Design review of a nanobody against CsgE

The target was the curli production assembly/transport component CsgE from Hymenobacter.

Target sequence, possibly a single domain: MPPAKLEEALRLMLRADSASQHAGAESAGLVLDQALSKPGHDFYDLFYNSFEAPPGSNDFTVLVGERPGRGNSSLVVLTVNDQELIETPLPTRLDQMEELVAQAVEIAQGFLVEAQNVSRQLESGRRTPLEVY

Starting nanobody, numbered sequentially like the target: QVQLVESGGGLVQAGGSLRLSCAASGFTVSSHSMYWYRQAPGKEREWVAAIFASDGATRYADSVKGRFTISRDNAKNTVYLQMNSLKPEDTAVYYCNVFIFDPDDDIDNYWGQGTQVTVSA

Predicted structure:
Amino acid sequence: MPPAKLEEALRLMLRADSASQHAGAESAGLVLDQALSKPGHDFYDLFYNSFEAPPGSNDFTVLVGERPGRGNSSLVVLTVNDQELIETPLPTRLDQMEELVAQAVEIAQGFLVEAQNVSRQLESGRRTPLEVY
Amino acid sequence: QVQLVESGGGLVQAGGSLRLSCAASGFTVSSHSMYWYRQAPGKEREWVAAIFASDGATRYADSVKGRFTISRDNAKNTVYLQMNSLKPEDTAVYYCNVFIFDPDDDIDNYWGQGTQVTVSA
Repeated sequence: MPPAKLEEALRLMLRADSASQHAGAESAGLVLDQALSKPGHDFYDLFYNSFEAPPGSNDFTVLVGERPGRGNSSLVVLTVNDQELIETPLPTRLDQMEELVAQAVEIAQGFLVEAQNVSRQLESGRRTPLEVY
Repeated sequence: QVQLVESGGGLVQAGGSLRLSCAASGFTVSSHSMYWYRQAPGKEREWVAAIFASDGATRYADSVKGRFTISRDNAKNTVYLQMNSLKPEDTAVYYCNVFIFDPDDDIDNYWGQGTQVTVSA
């Protein structure tokens, strides 16, 4: 095993010992289910199955939560790296839920790409392109 | 019937300001979370800002935070995006968006037609 792969395997094992988080070969982030209702868990399952972390993403957290809505309704809340990006009533039909999930995946993936771009600019010392005309 | 109509786009010099409007009909803007997106040529659609129905809290993409402000005027049933300190990379078509789930309607995800913003260097 190459030394870099051994070091990566060791880091993943140490994280598993010290924290209850999942690790994947293509992702070092968490996608957590904090929903309370069955429709909320259904949203999470659909989101999880559709979400693909952008290449190079690491140390991110995506959280599916619920907030009380009006009356008996619930609001799904999508949070990425402690920033709430979506708050929307949970749909009553599967086709509506699938459409919301597709948009939520797009939003989460785009947010992570933007965060990755900002991080690379800061690490490289590269200036923003606003000085290129 | 739900409709979103954006306006206020145009050509502006870098450092300038524009205010976009999203006039809504068929629902009450204060009762729904509302979103602004943008799409530059050859790029994927990008989330820009949100205003939440539950508490009126606002959220922004990192690239616009501190420069853009989302707000609403409930009397006019209109959502705004105030864009200050504009940069050439803000050049895009800007879209207003809402999800409204109606059990009698197959359309749940509503977009306006978009308004073009062009920021010259």

All structures and binding outcomes here were computed, and none has been checked by experiment.

The first step put leucine in place of the binder's Tyr35, which was predicted to make binding far weaker. This CDR1 tyrosine had hydrogen-bonded to the backbone of target Glu87, in a strand. Leucine has no group to make that bond, and the variant could not be placed reliably.

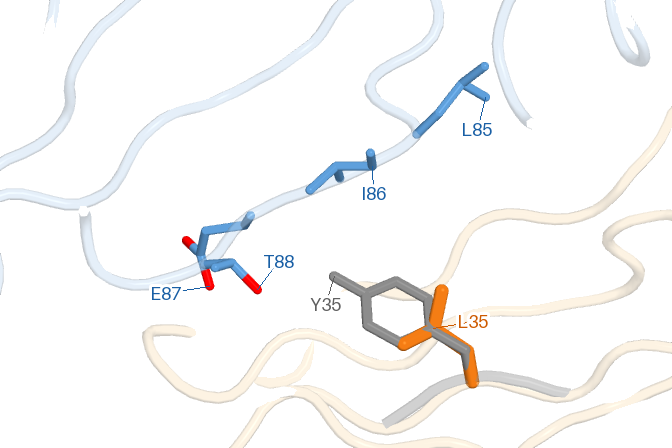
Leucine in place of Tyr35 near target Ile86, Glu87 and Thr88, overlaid on the earlier pose, with the old side chain gray, the new one orange and target residues blue. Dashes in these pictures mark polar contacts in a single prediction; the text counts only contacts that most of the models share.

The binder with methionine in place of Tyr35 fell far short of the parent sequence in prediction. Its pose was also uncertain, suggesting that a flexible hydrophobic chain could not stand in for the ring and hydroxyl.

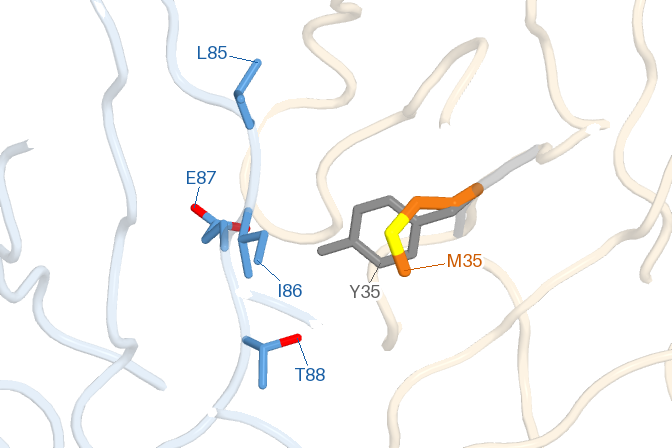
Methionine in place of Tyr35 near target Glu87 and Thr88, overlaid on the earlier pose.

Tyrosine in place of Asn97 and glycine in place of Asn109, both in CDR3, made the modelled binder bind far worse. Both asparagines had hydrogen-bonded to the target's helical Gln103, and Asn109 had also rested against target Glu99. No dependable pose emerged, and either lost amide could have been responsible.

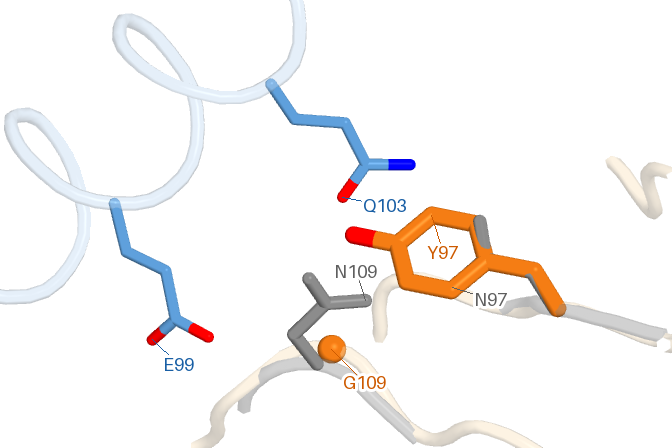
Tyrosine in place of Asn97 and glycine in place of Asn109 near target Glu99 and Gln103, overlaid on the earlier pose.

With threonine in place of Asn97 and glycine in place of Asp108, the binder was predicted to perform far below the parent sequence. Asp108 had lain against target Gln96, near the like charge of target Glu99. Any relief from that repulsion may have been outweighed by a looser loop or threonine's shorter reach toward Gln103, though the pose was too doubtful to tell.

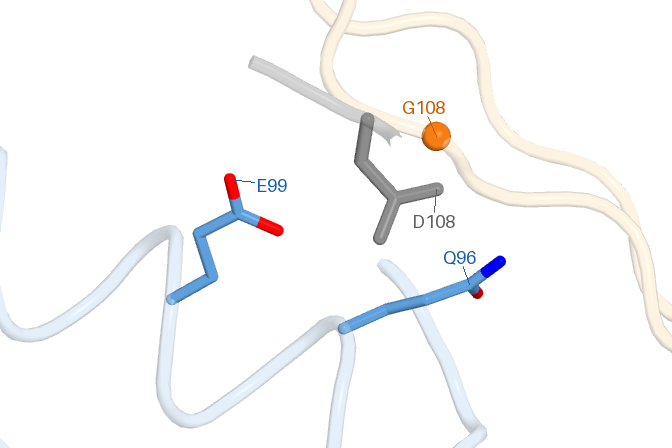
Glycine in place of Asp108 near target Gln96 and Glu99.

The variant with tyrosine in place of both Ser33 and Asp108 was expected to bind far less tightly. Ser33, in CDR1, had hydrogen-bonded to both the backbone and side chain of target Glu87. A large ring might not fit there, but the unresolved pose and second mutation left the cause open.

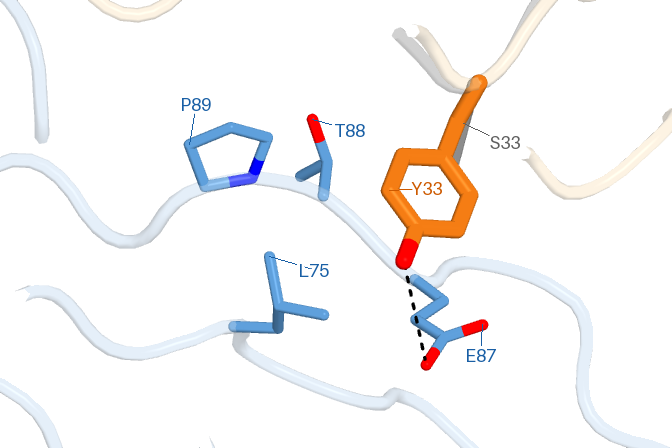
Tyrosine in place of Ser33 near target Glu87, Thr88 and Pro89.

For histidine in place of Phe101 and proline in place of Asp105, predicted binding dropped sharply. In CDR3, Phe101 had leaned on target Gln96, while Asp105 only grazed target Arg93 and Gln96. Proline may have distorted the loop, although the model gave no trustworthy arrangement and neither mutation was tested alone.

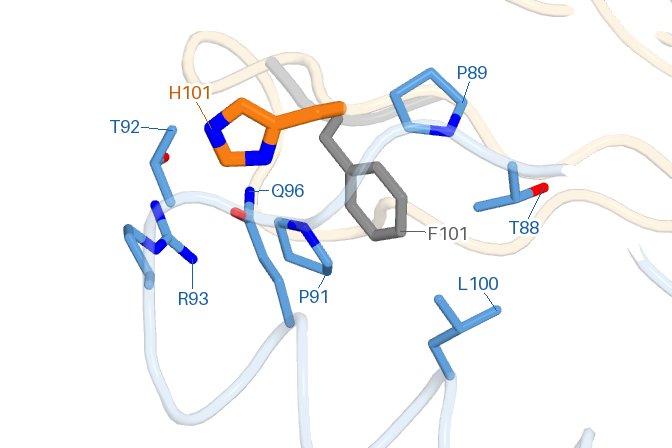
Histidine in place of Phe101 near target Pro91, Arg93 and Gln96, overlaid on the earlier pose.

On the next prediction, alanine in place of Phe101 would leave binding about the same. Alanine touched target Pro91 instead of Gln96, the binder's Phe99 also reached Pro91, and its Tyr35 gained a hydrogen bond to target Thr88. The ring appeared dispensable, but the parent sequence stayed unchanged.

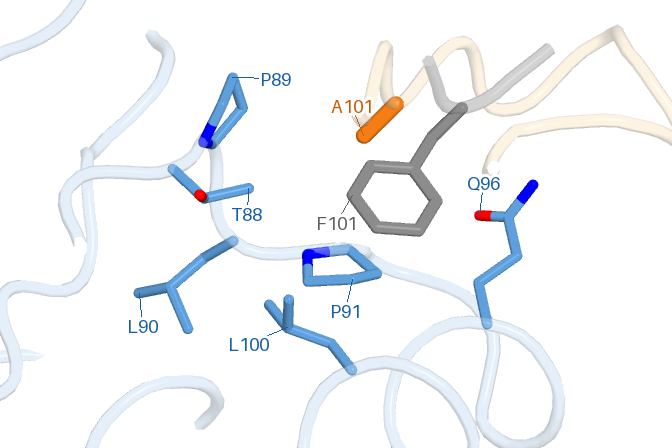
Alanine in place of Phe101 near target Pro89, Pro91 and Gln96.

The binder with leucine in place of Phe99 and alanine in place of Pro103 was computed to trail the parent sequence badly. Phe99 had covered the target's helical Glu99, Leu100 and Gln103, and the backbone of Pro103 had hydrogen-bonded to target Arg93. Less packing surface or a more flexible CDR3 could explain why no pose was convincing.

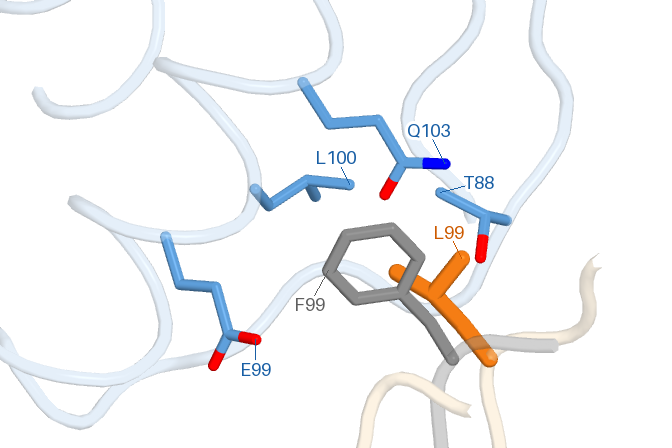
Leucine in place of Phe99 near target Glu99, Leu100 and Gln103.

Lysine in place of Ala53 and glutamine in place of Phe99 made predicted binding far worse, again without a reliable placement. Ala53, in CDR2, had bonded through its backbone to target Glu87. Lysine may have crowded that site, or polar glutamine may have suited target Leu100 poorly.

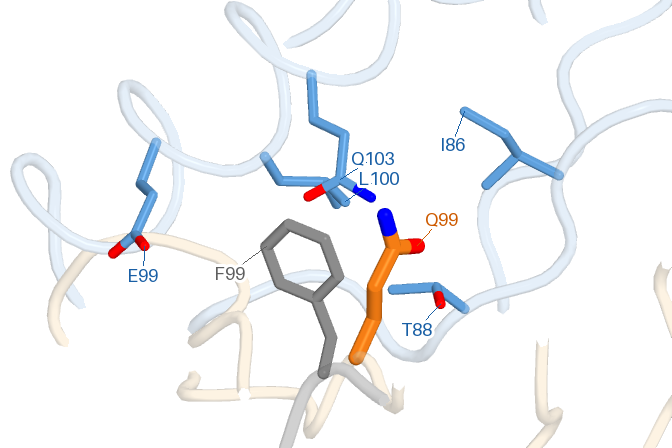
Glutamine in place of Phe99 near target Leu100 and Gln103, overlaid on the earlier pose.

With tyrosine in place of Arg59, the modelled binder did far worse than the parent sequence. This CDR2 arginine had packed against target Glu84 and formed a salt bridge with it. Tyrosine removed the charge and added a rigid ring, and the uncertain pose could not show which mattered.

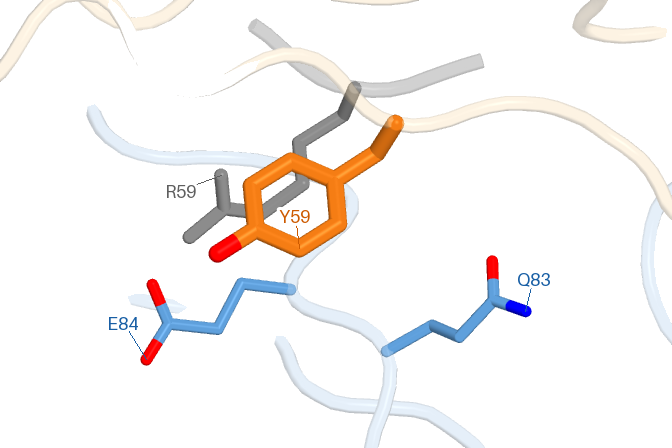
Tyrosine in place of Arg59 near target Gln83 and Glu84.

The variant with alanine in place of Phe101 and valine in place of the binder's Ile107 was expected to bind more tightly, and became the parent sequence. Isoleucine had made no lasting contact, whereas valine met the target's Pro89, Leu90 and Pro91 in a shifted pose. Ala101 left target Gln96 for Pro89, and the binder's Tyr35 bonded to target Thr88, while its framework Tyr37 and Trp47 lost some packing. Since alanine alone had been neutral, valine probably tipped the balance, perhaps using the room alanine opened beside this hydrophobic loop.

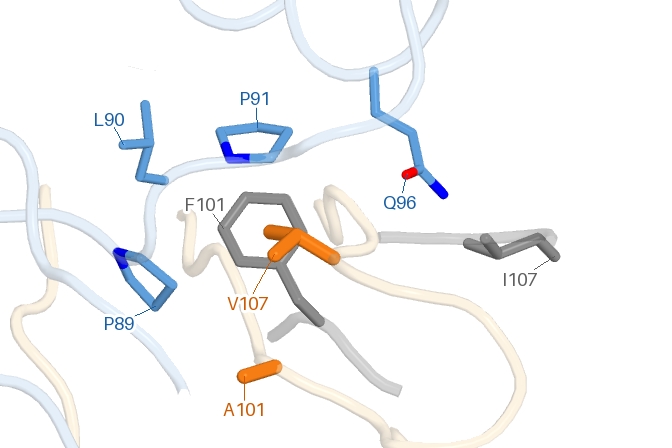
Valine in place of Ile107 and alanine in place of Phe101 near target Pro89, Leu90 and Pro91, with the old binder overlaid on the new pose.

For lysine in place of both Asp105 and Asn109, predicted binding went down. Asn109 had been hydrogen-bonding to target Glu99 and Gln103, which lysine merely brushed despite its charge complementing the glutamate. Neither residue at binder position 105 held a contact, but neighbouring Asp106 lost packing and a hydrogen bond with target Thr92. Either mutation could have contributed.

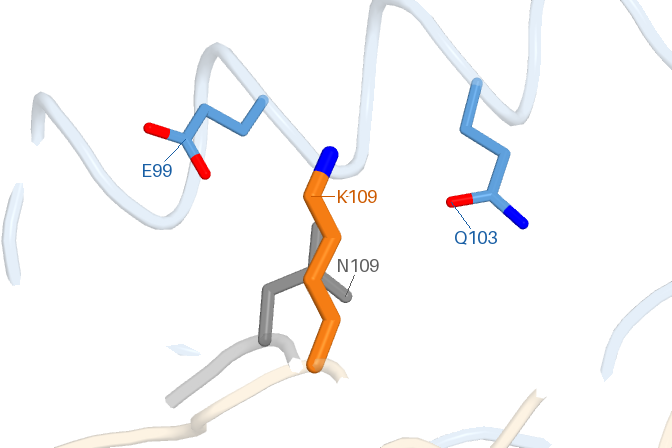
Lysine in place of Asn109 near target Glu99 and Gln103.

Glycine in place of Asp105 would, by prediction, make binding weaker. Neither residue engaged the target steadily, yet the binder's Asp106 lost its packing against target Pro91 and its hydrogen bonds to Thr92. Together with the previous step, this suggested that Asp105 helped position its neighbour.

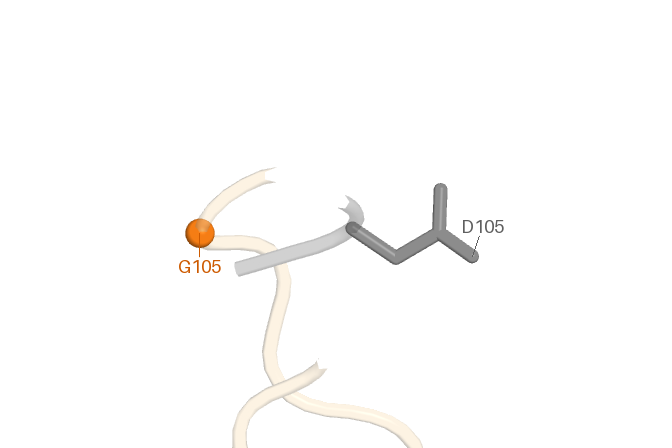
Glycine in place of Asp105, with no target residue close enough to be drawn.

The binder with leucine in place of Val107 underperformed the parent sequence in the model. Leucine still touched target Pro89 and Pro91, gave up Leu90, and reached Thr88 and Leu100. The wider contact did not help, and with isoleucine also less favored, the site seemed to prefer a compact side chain.

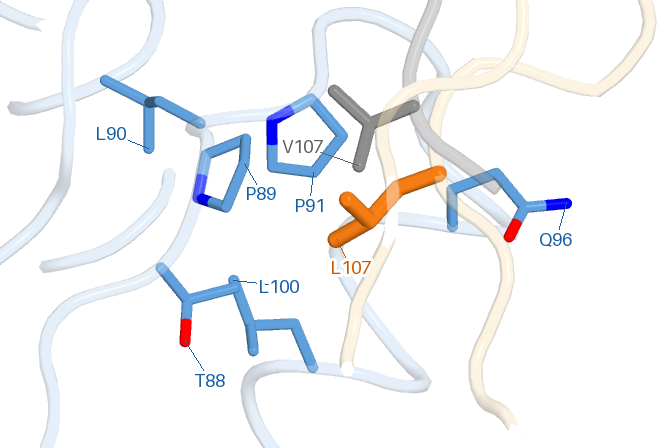
Leucine in place of Val107 near target Thr88, Pro89, Pro91 and Leu100.

Valine in place of the binder's Ile100 made predicted binding better, and was carried forward. Neither side chain at this CDR3 position kept in touch with the target, so the contacts did not explain the gain.

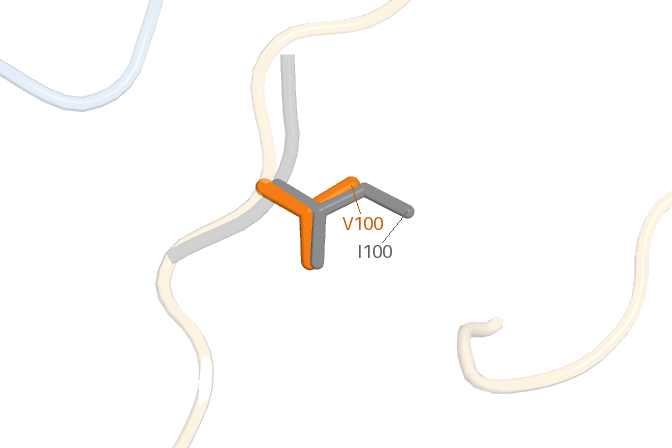
Valine in place of Ile100, with no target residue close enough to be drawn.

With proline in place of Arg59, the binder was predicted to outperform the parent sequence, and the mutation was kept. Arginine, by then hydrogen-bonded to the backbone of target Glu84, gave way to a small ring resting on target Leu85. The binder's Trp47 regained Leu85 while losing a backbone hydrogen bond to target Glu106, and its Asp62 gained one to target Glu114. Charge thus appeared unnecessary here, and tyrosine's earlier result may have reflected bulk, although it came from a different parent sequence.

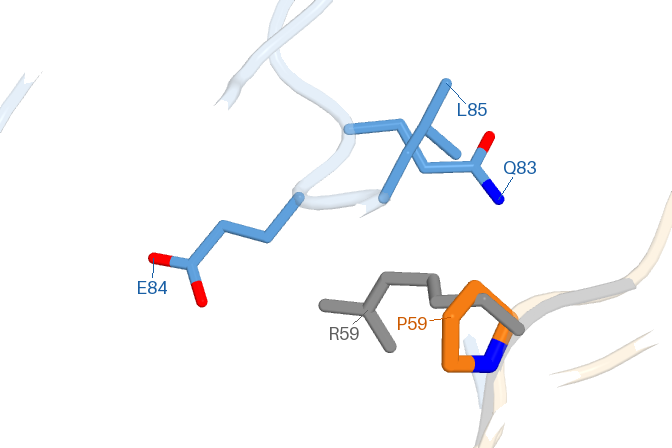
Proline in place of Arg59 near target Glu84 and Leu85, with the old binder overlaid on the new pose.

This was the best design overall, carrying Pro59, Val100, Ala101 and Val107. It had a confidently modelled interface and was predicted to bind far better than the start.

Final sequence: QVQLVESGGGLVQAGGSLRLSCAASGFTVSSHSMYWYRQAPGKEREWVAAIFASDGATPYADSVKGRFTISRDNAKNTVYLQMNSLKPEDTAVYYCNVFVADPDDDVDNYWGQGTQVTVSA

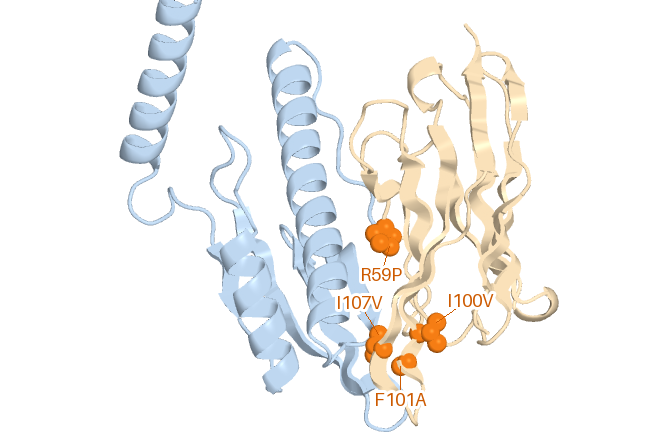
The final complex, with the target pale blue, the binder pale orange and side chains that differ from the start as orange spheres.

Along the target's strand, the predictions favored hydrogen bonds to Glu87 from the binder's Ser33, Tyr35, Ser54 and Ala53 backbone, with Trp47, Phe52 and Pro59 covering target Leu85. On the helix, they favored the binder's aromatic Phe99 over target Leu100, and polar Tyr37, Asn97 and Asn109 around target Gln103, though the evidence for Phe99 and the asparagines came from paired mutations. The binder's Arg45 kept a salt bridge to target Glu106 and was never varied.

At the target's Pro89 to Arg93 stretch, the predictions favored small hydrophobic residues at binder positions 101 and 107, with Asp106 bonding to target Thr92, Asp108 pairing with target Arg93 and Asp105 apparently supporting the loop. They argued against leucine or methionine at binder position 35, tyrosine at 59, glycine at 105 and anything larger than valine at 107.